Mutating a minibinder against a Frankia toxin-antitoxin protein

The target is the cytotoxic translational repressor of a toxin-antitoxin stability system from Frankia.

Target sequence: MSDKHEVTLSASAERDLAKLAELTRGEVRRFLDGKLRDDPRKAGTPIPGEQVGMHEASGRTWRILYRIDANTQTVRVMVVAPRGSRTRIVPTIGTSSPATGWRRI

Starting binder sequence: SNGLSPEEDRAVEAVVAEIRPMVQRRIAEQGEVSKPDLVIEALKIISKKNLSKRLKEVALERAFEMIDRMIEEEKQ

Folding the sequences together gives this model.
Amino acid sequence: MSDKHEVTLSASAERDLAKLAELTRGEVRRFLDGKLRDDPRKAGTPIPGEQVGMHEASGRTWRILYRIDANTQTVRVMVVAPRGSRTRIVPTIGTSSPATGWRRI
Amino acid sequence: SNGLSPEEDRAVEAVVAEIRPMVQRRIAEQGEVSKPDLVIEALKIISKKNLSKRLKEVALERAFEMIDRMIEEEKQ
């Protein structure tokens, strides 16, 4: 019996993973199946000042947020992102439009 | 959600409601947002609340769902 953790992904994290470039997705999968599963506390860094077990890990091209549940030895991957990625949101700039500051352009 | 009293549910929803304007403000001010950074900011807000660990976990899940929806709406 190893100290390995069961790793699961949220539905959102599954979608995030599917959107990654193929090489980055491969790097993330290796991380999930390796370091994260084998020793999630050393695989990343705890988010300071919180009590729900949230951690952050990153590689050269990716970032991951995950939660550790020590009582069940499980890890839930919440967010997967390309490193440096943004969702660009441009506020609507109109002198007479209704006040919505994040409409798609 | 599962097994929350009405009072517990209201407390969780109050925290989620507090997070919503933070997300809106970050989006309006920056023009670009990082989902991991928004979730981390939401977690900081939740962590300061006088709630049990269980209620903080529920609040995180609800806040995450809200942030995820807001991000997806911007992509459409």

All structures and binding effects described here are computed predictions, not laboratory measurements.

What does E73Q do in the binder's third helix? Predicted affinity stays about the same, so the starting design remains the running best. Neither glutamate nor glutamine keeps a steady contact with the target, which probably explains why the charge matters so little.

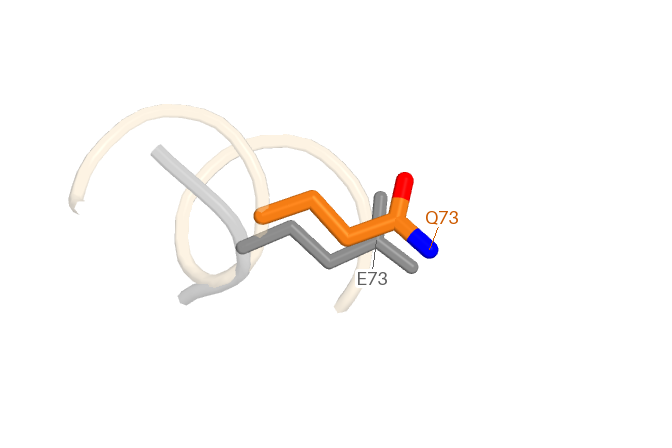
E73Q, with the old binder overlaid on the new pose, the old side chain gray and the new one orange; target residues, blue in close-ups, are too distant to appear here. The close-ups each come from a single predicted structure, whose polar contacts are dashed; a bond that most other predictions lack is treated as absent in the text.

How does K75R fare, near the end of that helix? It makes little difference to predicted affinity and is not kept. Arginine, like lysine, holds a positive charge near target Lys19, so any repulsion presumably persists.

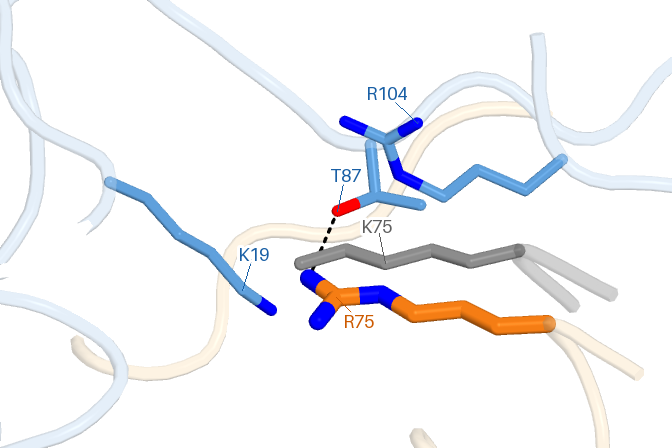
K75R with target Lys19, Thr87 and Arg104.

What happens with P36A in the second helix? Predicted affinity increases, and this design becomes the running best. Binder Pro36 lay against target Arg63, Leu65, Val79 and Ala81, whereas alanine reaches only Leu65. Elsewhere, binder Phe64, Asp68 and Glu72 gain packing against target Ser10, Ser12 and Arg15, respectively. The local losses do not explain the gain, though the smaller residue may let the third helix settle differently.

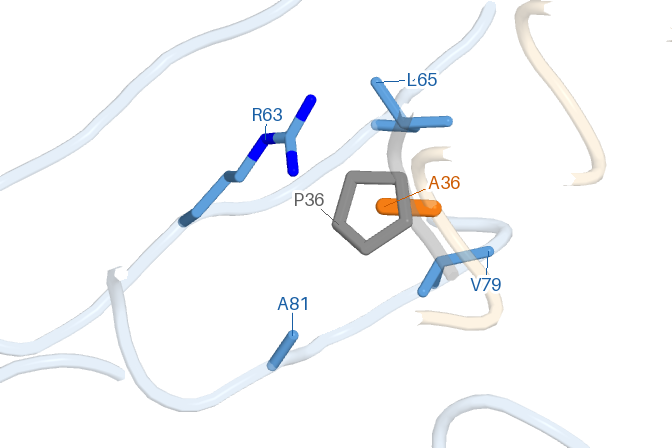
P36A among target Arg63, Leu65, Val79 and Ala81.

What comes of K35R/K56V/F64S, across the second and third helices? Predicted affinity decreases sharply, and the mutations are dropped. The binder adopts a different pose. Its Arg35 retains lysine's salt bridge to target Asp16, but loses the contacts with target Ser12 and Val79 and sits near the like charge of target Lys19. Binder position 56 only grazes the target before and after. Binder Ser64 just brushes target Ser12, where phenylalanine covered Ser10, Ser12 and Met78. Losing that nonpolar cover could be costly, but this step cannot separate the three mutations.

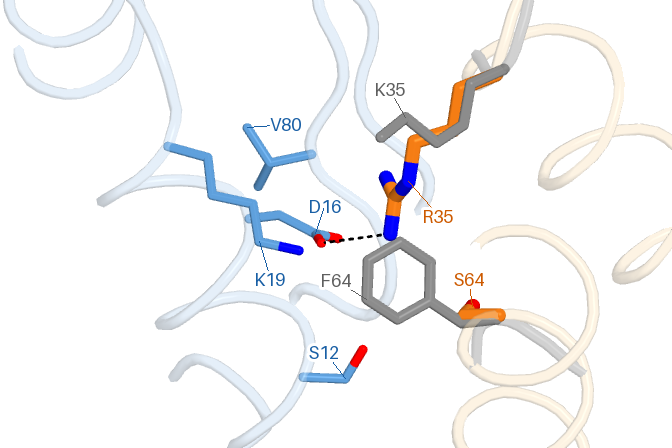
K35R/F64S, with the old binder overlaid on the new pose, beside target Ser12, Asp16, Lys19 and Val80.

And F64I on its own? Predicted affinity increases, so it joins P36A in the running best. Isoleucine gives up the ring's contacts with target Ser10 and Ser12 but stays against Met78. Other contacts rearrange: binder Val39 meets target Val79 and binder Lys53 meets target Val52, while binder Glu72 loses its salt bridge to target Arg15. A compact hydrophobic side chain may suit the methionine while leaving the helices more room to fit.

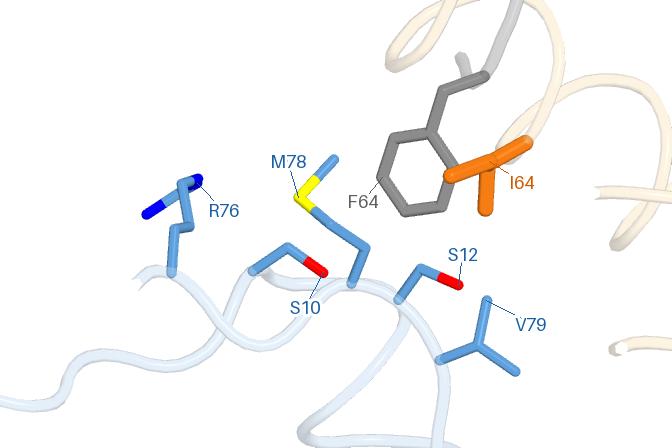
F64I with target Ser10, Ser12, Arg76, Met78 and Val79.

Does K56R, early in the third helix, make a difference? Predicted affinity is essentially unchanged, and lysine stays. Binder Lys56 rested on target Val52, while arginine lies along target Gln51 and hydrogen-bonds to its backbone. The pose shifts, and the contacts gained and lost appear to balance.

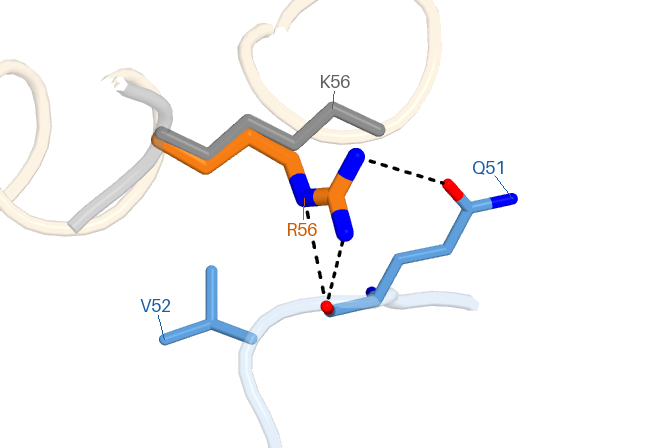
K56R beside target Gln51 and Val52.

What follows from I27A/A36P/E74S, with one mutation in each helix? The result is an increase in predicted affinity, and all three are carried forward alongside F64I. Binder Ile27 and Glu74 had no stable target contacts. Now Ala27 and Ser74 both touch Ile89 in a target loop, and Ser74 also meets target Val90 and hydrogen-bonds to its backbone. The backbones of binder Glu32 and Val33 gain hydrogen bonds to Arg86 and Thr87 in the same target loop. The restored binder Pro36 again spans target Arg63, Leu65, Val79 and Ala81. Smaller residues at 27 and 74 may make room for the loop, but no single mutation can take the credit, and proline was less favored than alanine when compared alone.

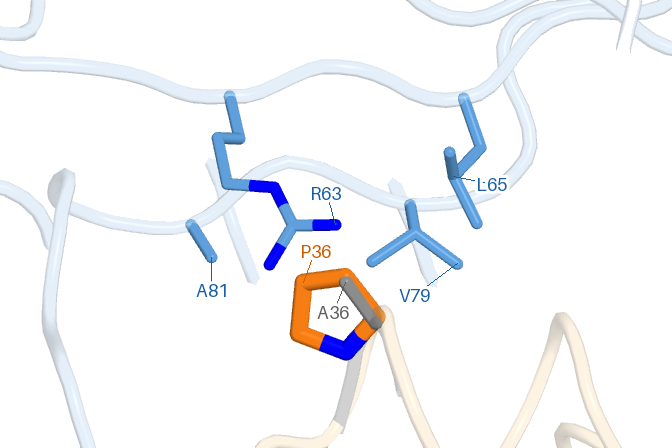
A36P, with the old binder overlaid on the new pose, among target Arg63, Leu65, Val79 and Ala81.

What is the effect of E57I in the third helix? Predicted affinity holds level, and the running best stands. Binder Glu57 lies against target Val52 and Arg67, forming a salt bridge with the latter. Isoleucine touches both without the bridge, suggesting that the charge pair is dispensable.

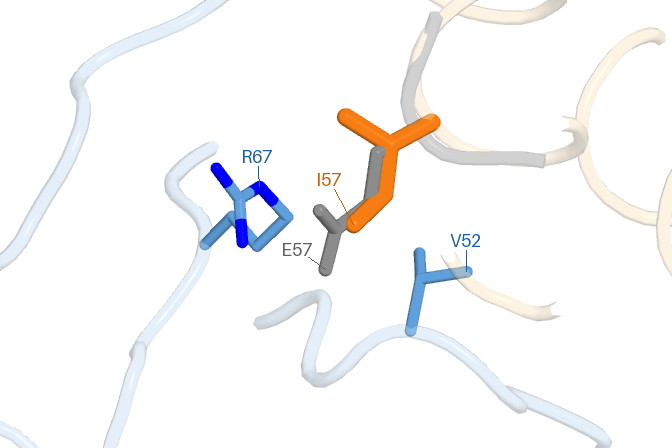
E57I beside target Val52 and Arg67.

What about an aromatic ring there, with E57Y? Again predicted affinity hardly moves, and glutamate stays. Tyrosine keeps the same two target neighbors and trades the salt bridge for a hydrogen bond to the backbone of Val52. The site seems to have room for a ring without rewarding it.

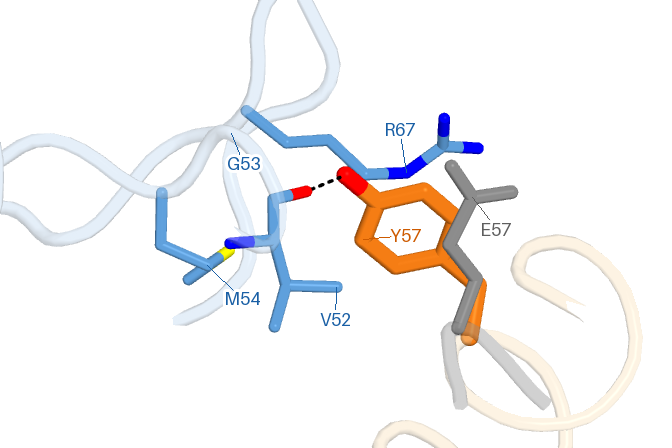
E57Y with target Val52, Gly53, Met54 and Arg67.

How does the loop between the binder's first two helices respond to E32Q? There is no appreciable change in predicted affinity, so the mutation is set aside. Glutamine preserves the hydrogen bond to target Arg86 and the contact with Thr87, and adds packing against Arg86. That bond uses the binder's backbone, which may be why the side chain's charge counts for little.

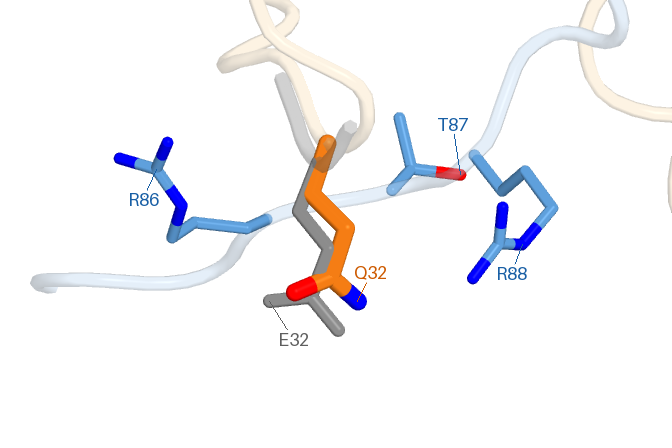
E32Q alongside target Arg86, Thr87 and Arg88.

Where does E32D/P36Y/I71F lead? Predicted affinity decreases, and none of the three is kept. Binder Asp32 touches target Arg86 and Arg88 but lacks the earlier backbone hydrogen bond. Binder Tyr36 hydrogen-bonds to target Glu56 and stays on Arg63 and Leu65, but leaves Val79 and Ala81. Binder Phe71 meets target Thr87 and Ile89, as isoleucine did. Also lost are the salt bridge from binder Asp37 to target Arg63 and the hydrogen bond from binder Ser74 to target Val90. The larger rings may disturb the surrounding fit, though the cost cannot be assigned to one mutation.

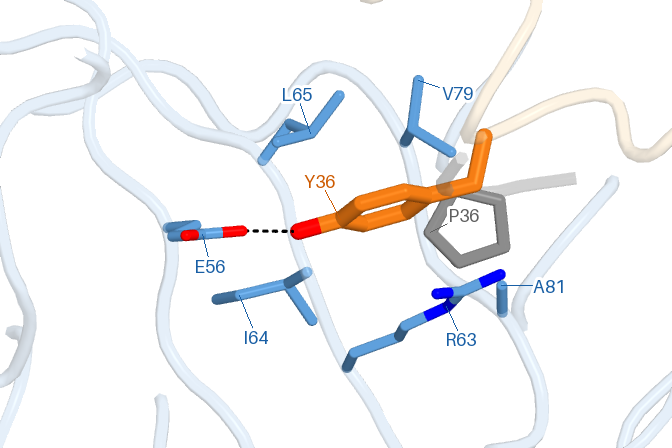
P36Y with target Glu56, Arg63, Ile64, Leu65, Val79 and Ala81.

What does L60Y bring to the third helix? It brings a decrease in predicted affinity, so leucine stays. Binder Leu60 sits against target Met54 and Met78, whereas tyrosine leaves both for target Arg67. Binder Leu43 also loses contact with target Ile47 and Glu50. The two nonpolar methionines probably suit leucine better than a longer, rigid side chain with a polar tip.

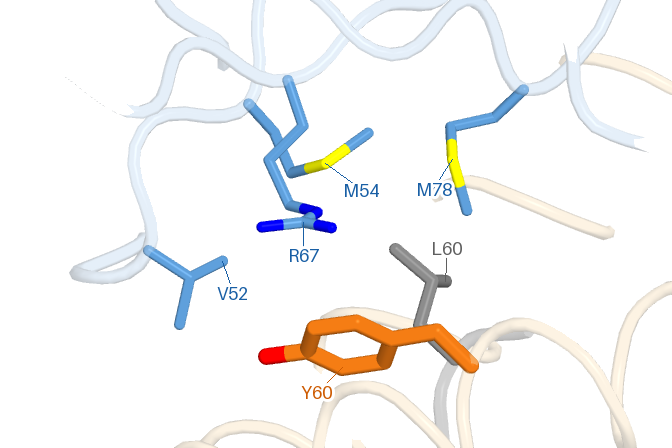
L60Y among target Val52, Met54, Arg67 and Met78.

Does K53V matter at the start of that helix? Predicted affinity is much as before, and the running best is retained. Lysine and valine both touch target Val52, so the carbon chain of lysine may already supply what this contact needs.

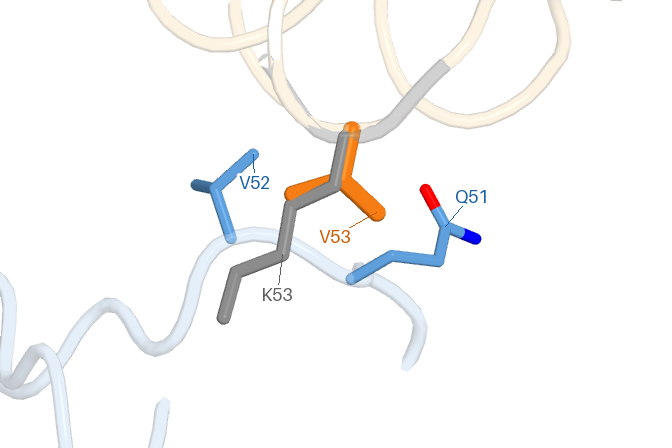
K53V near target Gln51 and Val52.

How does K35R behave by itself? It leaves predicted affinity about where it was and is not adopted. Arginine keeps lysine's hydrogen bond to target Ser12 and salt bridge to Asp16, although binder positions 35 and 36 both lose touch with target Val79. This suggests that the large drop with K35R/K56V/F64S came from the other mutations or from the combination, bearing in mind that the running best has since changed.

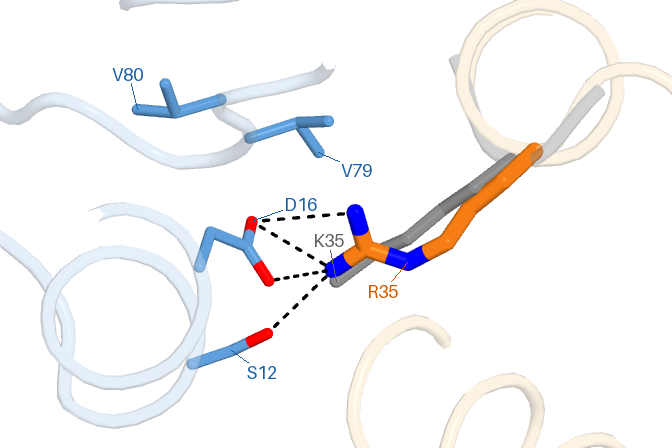
K35R with target Ser12, Asp16, Val79 and Val80.

What if E57M puts a flexible, nonpolar side chain in the third helix? Predicted affinity remains similar, and glutamate is kept. Methionine loses the salt bridge, still lies against target Val52 and Arg67, and also reaches Met78. All four residues tried here touch Val52 and Arg67, which may explain why they fare alike.

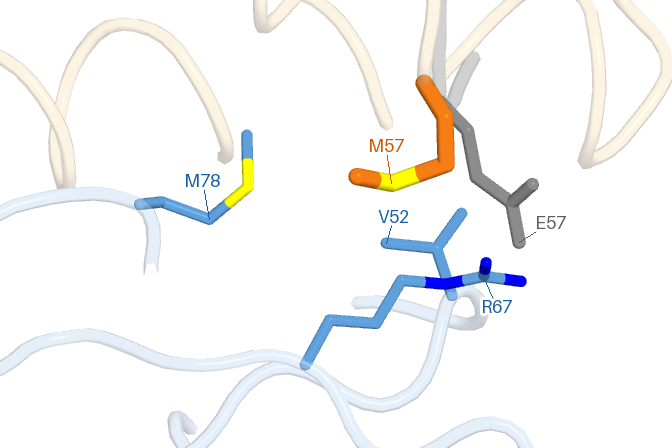
E57M beside target Val52, Arg67 and Met78.

What happens when E72Q removes a charge farther along that helix? The step is about neutral for predicted affinity and is not carried forward. Binder Glu72 forms a salt bridge with target Lys19, while glutamine has no lasting target contact. That bridge apparently adds little, as is common for charge pairs exposed to water.

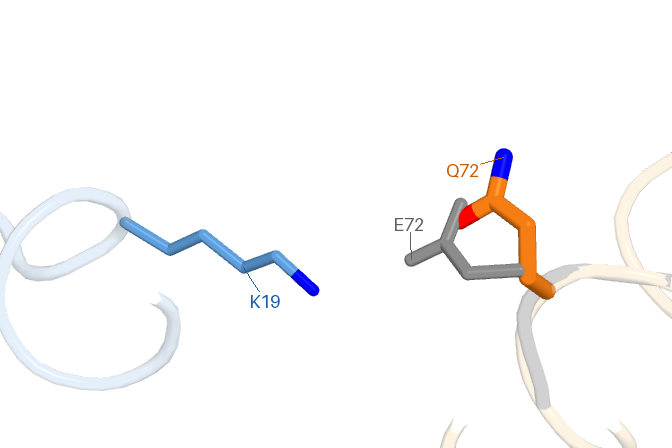
E72Q near target Lys19.

Which design comes out best overall? It is the one reached through I27A/A36P/E74S, and its predicted affinity is far higher than that of the start, with a confidently modelled interface. Because position 36 returns to proline, the net mutations are I27A/F64I/E74S.

Final binder sequence: SNGLSPEEDRAVEAVVAEIRPMVQRRAAEQGEVSKPDLVIEALKIISKKNLSKRLKEVALERAIEMIDRMIEESKQ

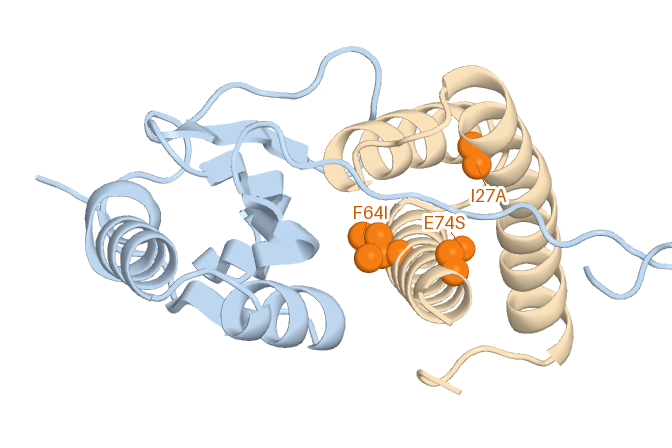
The whole final complex, with the target pale blue, the binder pale orange and the side chains that differ from the start as orange spheres.

So what does this target want from a binder? The predictions favor medium-sized aliphatic side chains over the target's strands: binder Leu60 on target Met54 and Met78, and binder Ile64 on Met78. Binder Val39, Ile40 and Leu43, which were never varied, extend this patch across target Ile47, Met54, Leu65 and Val79. A small residue, alanine or proline, fits at binder position 36. Nearby, lysine or arginine at binder position 35 pairs with target Asp16, and binder Asp37 with target Arg63.

The predictions also favor holding the target loop from Arg86 to Val90, using the binder's backbone at 32 and 33, nonpolar Met70 and Ile71, and small Ala27 and Ser74, though those two were tested only within a group. Binder positions 53, 56, 57, 72, 73 and 75 tolerate the single mutations tried without predicted benefit. The models argue against tyrosine at 60 and, less certainly because other mutations came with them, against serine at 64, aspartate at 32 and aromatic rings at 36 and 71.